Side-chain substitutions in a minibinder against a Delftia HAD domain protein

The target, a HAD domain-containing protein from Delftia (possibly a single domain of it): MSSLDAIGEECEKRAPVRKPPVLFVDFDDVIALGTPYGGRHLLLRPQPVDLHLHLWHPPALAALLSVVAEAKPAIVLTTTWLRFLDLASARQLFQRTNAALLAEQLHPFGEAPQTVGQTRLQAIDAWMELHGQPKNYGILDDVESGTGLIGSRHDVAGRLFLCELGQGFRPEQVPSVLRVLGGP

The starting binder, 66 residues long: SMQNYDFAAMTDDEVVNALGYFVILYFGTEREYKRTGDPAPDEELADAAANVARIRAVLREIMARH

Co-folded model of the target and the binder:
Amino acid sequence: MSSLDAIGEECEKRAPVRKPPVLFVDFDDVIALGTPYGGRHLLLRPQPVDLHLHLWHPPALAALLSVVAEAKPAIVLTTTWLRFLDLASARQLFQRTNAALLAEQLHPFGEAPQTVGQTRLQAIDAWMELHGQPKNYGILDDVESGTGLIGSRHDVAGRLFLCELGQGFRPEQVPSVLRVLGGP
Amino acid sequence: SMQNYDFAAMTDDEVVNALGYFVILYFGTEREYKRTGDPAPDEELADAAANVARIRAVLREIMARH
């Protein structure tokens, strides 16, 4: 065994540390559909005793969890719920609502809030300016709050995945999201 | 009208229920203004403001049980 061979063996190649892919995740009309209990229902009816079982739409949550389990992305929240939540409270909410895998995968800087006057696009671009644009990323949003993302550089790059109102994130979208999180 | 929760009498599930309820109610009220262009009645505006206080109180309780 030559000294070159020993040096090669001691220099066990660690793959360069790759930053994980990033998934930007909204709640409303992505995983929180307001069925059976949305804002209009709650305005007009008594508080449901089982709301916590219906906070997330189960098929949409399951589809999202399958992406997260496979690609293990760092999750950056874009939801308007960030007016009240921070990462610590979002982690607790996920852990208490059968979404513990989302809590596990929150990016250390996992908030991309919209400040006054910002669009969703501006909030995501501000996050990327501050923390760097990920090599592999996807954006989950809905057709209403995500309107400003249509035609954006992220949309042109195939990184935007819009959810129809009342449908949320669908199992049929999972393969396309996984492709952008896996790279070329 | 604001009512105080008795957190000592509530399960973890009931506290999460309360959080979800008031957060969704808060944004439901905001979306109603946006969609109709009509101002909400003063009672609904007062309820929305009280819901902010309730959201904050429920979040404090969730974090305290952690």

The site was largely helical. It offered nonpolar side chains, including target L43, L51, L55, W81, F84 and L93, alongside polar and charged ones such as R40, H52, R83, D86, Q92 and R96. The binder met it mainly through helix 1, with support from helix 2.

All structures and outcomes here are a structural model's predictions, plausible but untested by experiment. Each design was compared with its parent, the best design up to that point, and every substitution was in the binder.

The first design was D12→P + H66→Q. In helix 1, D12 had formed a salt bridge with target R96, while H66, at the binder's C terminus, had no steady partner. Predicted affinity was higher, and this design became the parent. P12 rested against R96, Q66 grazed target Q92 and R96, and the binder shifted. Proline may have stiffened the start of the helix, but the effects of the two substitutions could not be separated.

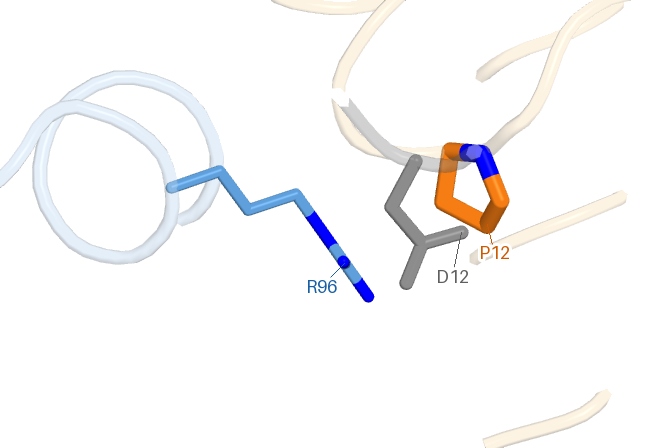
D12→P beside target R96, with the old side chain in gray, the new one in orange and the target in blue. In every panel, a dashed line is a polar contact in that particular model; the text follows the consensus of the predictions, so the two can differ.

Y21→V + Y26→R replaced two tyrosines in helix 1. Y21 had lain among target Y37, G38, G39, L42, L51 and L55, hydrogen bonding to the backbone of L51, H54 and L55. Y26 had touched target F84 and hydrogen bonded to R83. The pair was expected to reduce affinity greatly and was dropped. The model could not place this binder reliably. Losing the rings and their hydroxyls probably cost both packing and polar anchoring, though either substitution might have dominated.

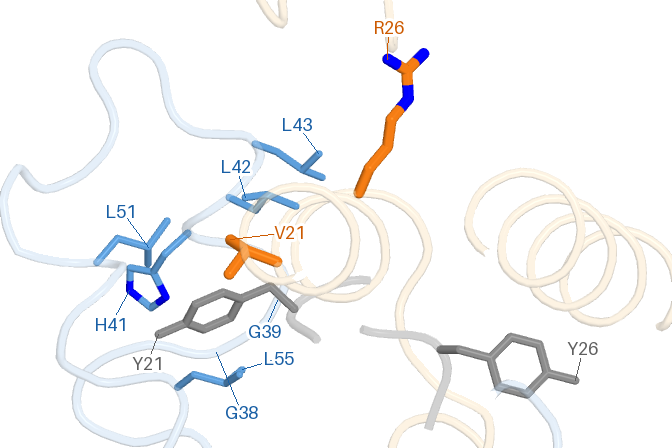
Y21→V + Y26→R laid onto the parent's pose, near target G38, L42, L51 and L55.

I24→L altered a helix 1 residue that sat against target G38 and W81. It was predicted to be helpful and was carried forward. Leucine touched the same residues, so the contacts alone did not explain the gain. It may have fitted the tryptophan more comfortably, and it generally suits a helix better than β-branched isoleucine does.

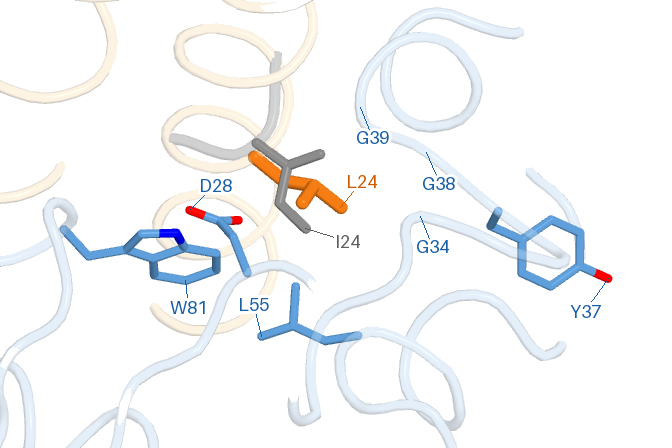
I24→L among target Y37, G38, L55 and W81.

Y21→I changed only the tyrosine that contacted target Y37, G38, L42, L51 and L55 and bonded to the nearby backbone. Predicted affinity was far lower, so Y21 stayed. Isoleucine reached only target L51. Hydrophobicity alone was apparently insufficient here, since a short aliphatic group has neither the ring's reach nor a hydroxyl.

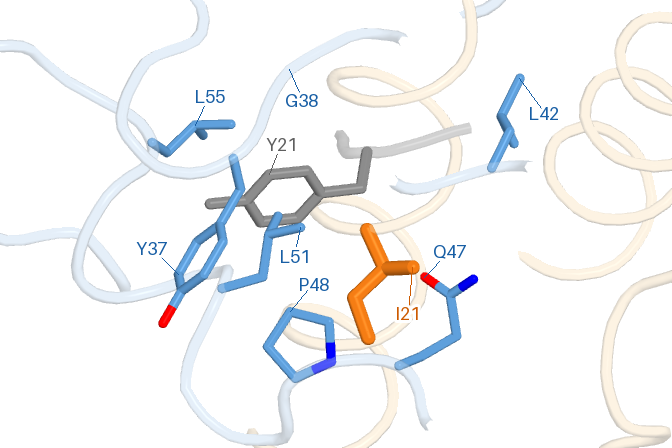
Y21→I with target Y37, G38, L42, L51 and L55.

In M2→V + L25→K, the loop residue M2 had leaned on target L43, and L25 in helix 1 on target G39. The combination was predicted to be very harmful and was not kept. V2 had no lasting contact, K25 only brushed target L42 and L43, and the binder moved, drawing its Y21 away from target Y37 and G38. A charge beside those leucines may have been costly, as may the shorter side chain at position 2.

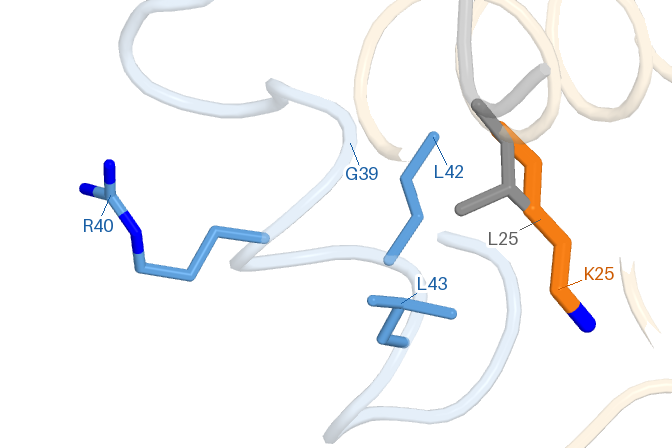
L25→K near target G39, R40, L42 and L43.

G20→V + V52→L enlarged a residue in each helix. G20 had scarcely reached target L55, W81 and L93, while V52 in helix 2 touched target F84. These substitutions were expected to enhance affinity, and both entered the parent. In a shifted pose, V20 nestled against target L51, H52 and L55, binder L52 remained on F84, and binder N17 gained hydrogen bonds to target H52 and R96. Valine plausibly filled a small gap left by glycine, although neither change was tested alone.

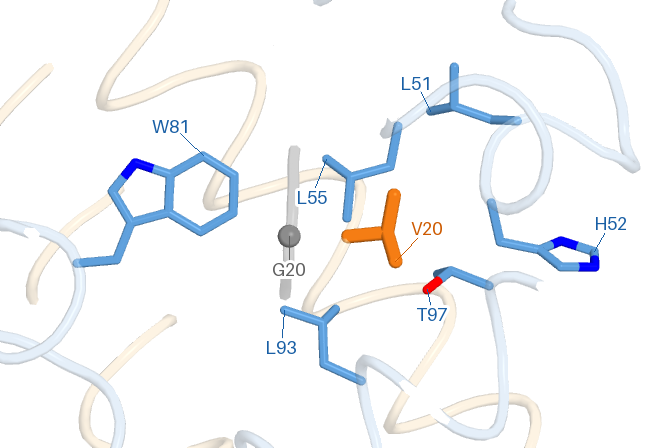
G20→V among target L51, H52, L55, W81 and L93.

E44→D shortened a helix 2 side chain that formed a salt bridge with target R40. Predicted affinity was about the same, and the parent was retained. Aspartate preserved the bridge, suggesting that the flexible arginine could accommodate either length.

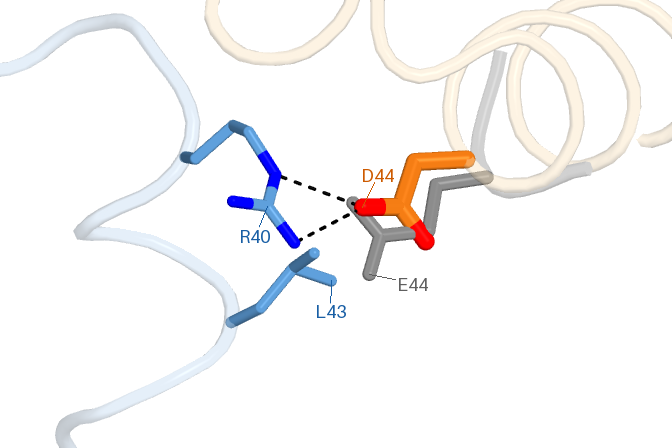
E44→D beside target R40 and L43.

V20→Y put an aromatic ring where valine had met target L51, H52 and L55. A large fall in affinity was predicted, and valine remained. The tyrosine lay against target L55 and W81, the binder shifted, and its N17 lost the hydrogen bond to target R96. The space probably had room for a small nonpolar group but could not take a ring without displacing the helix.

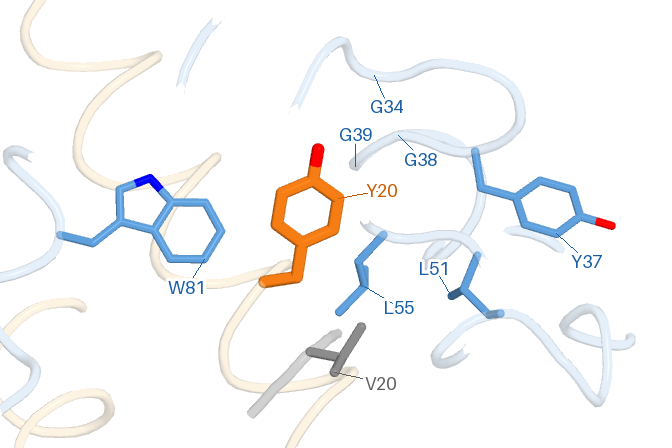
V20→Y with target Y37, G38, L51, L55 and W81.

D13→Y removed a helix 1 carboxylate that paired with target R96. This was predicted to be harmless but offered no advantage, and it was not adopted. Tyrosine lay along R96 and hydrogen bonded to it, which may have compensated for the missing salt bridge.

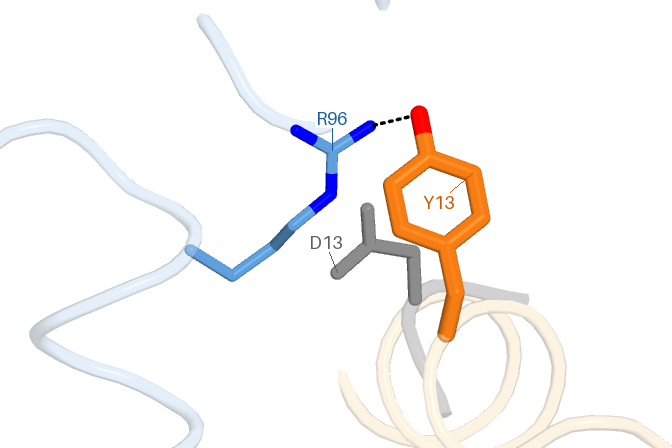
D13→Y beside target R96.

T29→V exchanged a hydroxyl for a methyl group in helix 1, where threonine had touched target R40 and hydrogen bonded to its backbone. Expected affinity hardly moved, so the parent stood. Valine contacted target G39 and R40. Its similar shape seemed to serve about as well without the hydrogen bond.

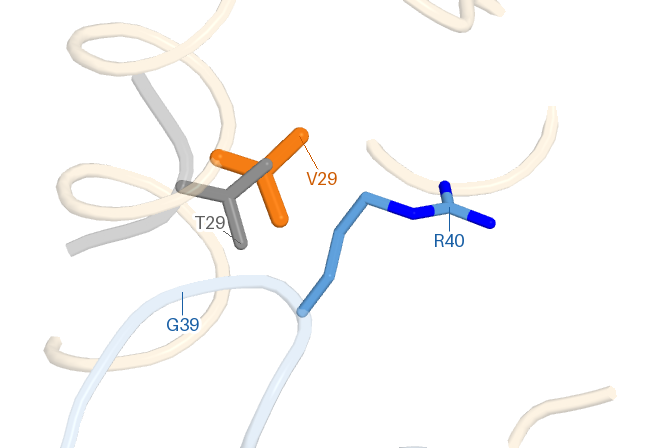
T29→V near target G39 and R40.

E44→L took the charge off the helix 2 partner of target R40. The predicted effect was neutral, and E44 was kept. Leucine settled against target R40 and L43, while binder E32 formed a salt bridge with R40. The new packing and the alternative partner probably offset the loss.

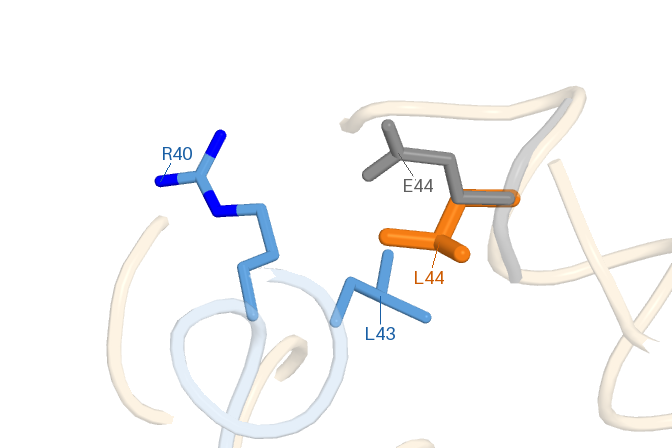
E44→L with target R40 and L43.

P41→L replaced a helix 2 proline that made only glancing contact with target R40. Predicted affinity was higher, making this the new parent. Leucine also hardly reached R40, so direct contact did not account for the result. Elsewhere, binder P12 gained contact with target R96 and binder V16 with target H52 and L93, while some other contacts lapsed. Removing proline may have steadied helix 2 and altered how the binder sat.

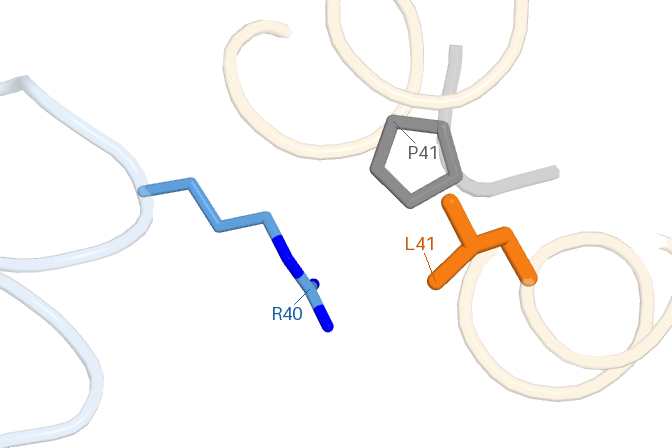
P41→L near target R40.

R60→N changed a helix 2 arginine that was paired with target D86. Affinity was expected to be essentially unchanged, and the parent kept its arginine. Asparagine hydrogen bonded to D86, so a neutral polar partner appeared sufficient there.

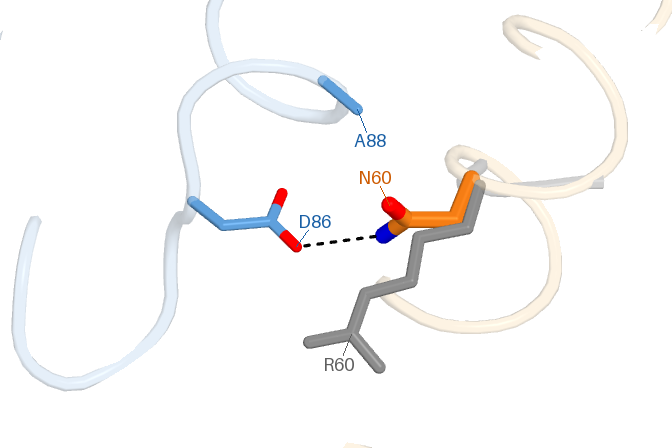
R60→N beside target D86 and A88.

N17→L + Q66→T replaced two amides. In helix 1, N17 had rested on target H52 and hydrogen bonded to its side chain and to the backbone of L51 and H52. Q66 had bonded to target Q92. Together the substitutions were predicted to be strongly harmful, and neither was retained. L17 touched only target L51, T66 had no steady partner, and binder V16 and V20 lost contact with target H52. Leucine's inability to form side-chain hydrogen bonds was a likely cause, though T66 may have contributed.

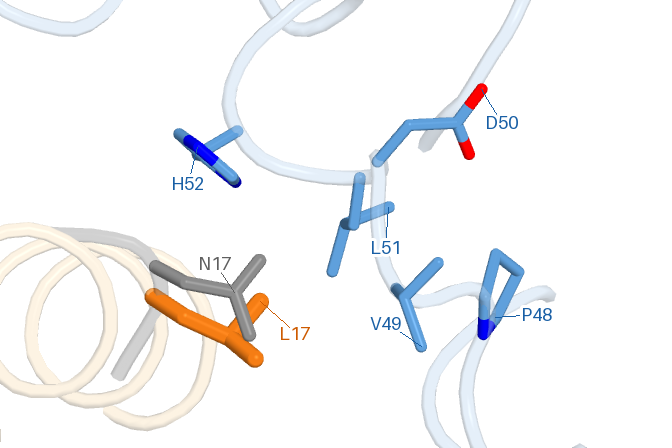
N17→L with target P48, V49, D50, L51 and H52.

D13→G + L19→K altered two helix 1 residues, the first bridged to target R96 and the second lying against target L85 and L93. Predicted affinity was much lower, and the parent was unchanged. No dependable bound arrangement emerged. Lysine would have brought a charge onto a nonpolar patch, while glycine would have removed the bridge and loosened the helix. Either could have been responsible.

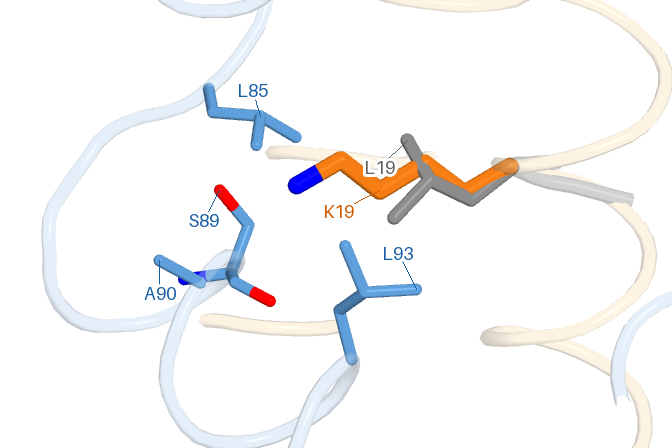
L19→K laid onto the parent's pose, near target L85, S89, A90 and L93.

V16→E introduced a carboxylate in helix 1, where valine had fitted among target H52, Q92, L93 and R96. It was expected to reduce affinity sharply and was set aside. The model could not settle on a placement for the binder. Although R96 was nearby, burying a larger, charged group probably cost more than a salt bridge could repay.

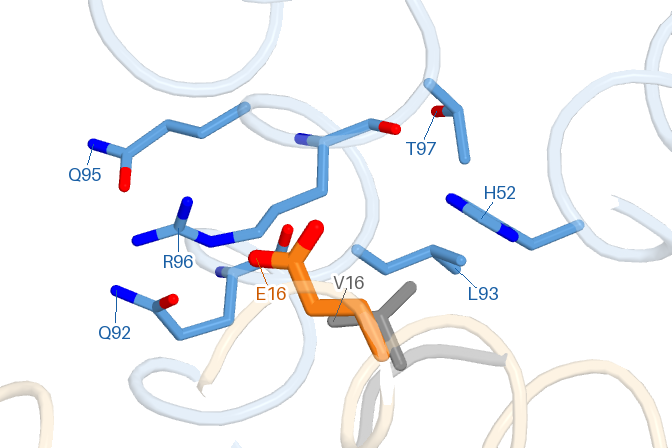
V16→E laid onto the parent's pose, among target H52, Q92, L93 and R96.

E30→Q neutralized the helix 1 glutamate that formed a salt bridge with target R83. The change was predicted to be very harmful, so E30 stayed. Glutamine found no stable partner, and the binder shifted, with its P12 and V16 losing contacts at the other end of the helix. Because the two side chains are nearly the same size, the charge was probably what mattered.

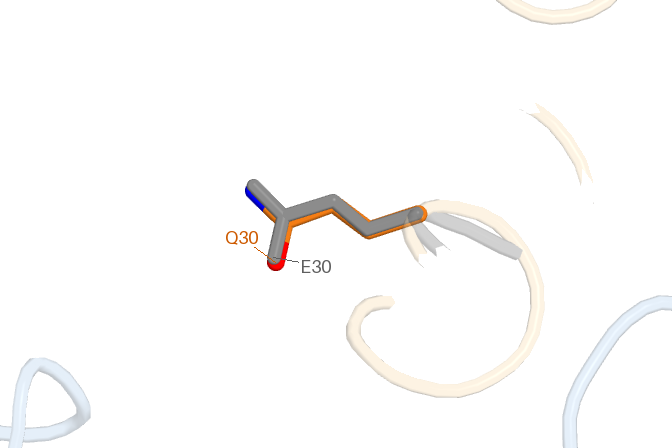
E30→Q, with the parent laid onto the variant's pose.

The best design overall carried D12→P + G20→V + I24→L + P41→L + V52→L + H66→Q. Its predicted affinity was far higher than that of the starting binder, and its interface was modelled with confidence.

Its sequence: SMQNYDFAAMTPDEVVNALVYFVLLYFGTEREYKRTGDPALDEELADAAANLARIRAVLREIMARQ

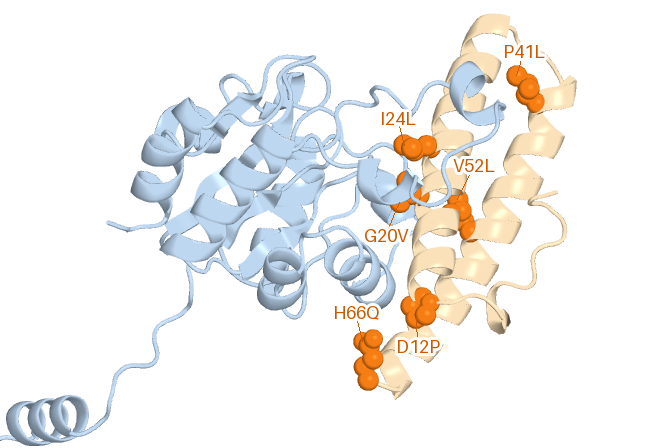
The whole final complex, with the target in pale blue, the binder in pale orange and side chains that differ from the start as orange spheres.

For this target, the predictions favored a binder whose helix 1 presents a closely fitted nonpolar face. That meant valine at 16 against target H52 and L93, a compact side chain such as valine at 20 against L51 and L55, tyrosine at 21 beside L51, and leucine at 24 against W81. Binder L19, L25 and Y26 extended this face, and L52 covered target F84 from helix 2, though these were changed only in pairs. Among polar contacts, the clearest preference was for a negative charge at binder position 30, opposite target R83, and the hydrogen bonds of binder N17 probably mattered too.

Binder positions 13, 29, 44 and 60 each tolerated a replacement that kept some contact with the same target residue, so not every salt bridge or hydrogen bond was essential. Leucine was preferred to proline at 41, while proline at 12 was favored together with glutamine at 66. The predictions argued against a bulky ring at 20, a short aliphatic residue at 21, loss of the charge at 30, and charged side chains on the nonpolar face, most clearly glutamate at 16 and possibly lysine at 19 or 25.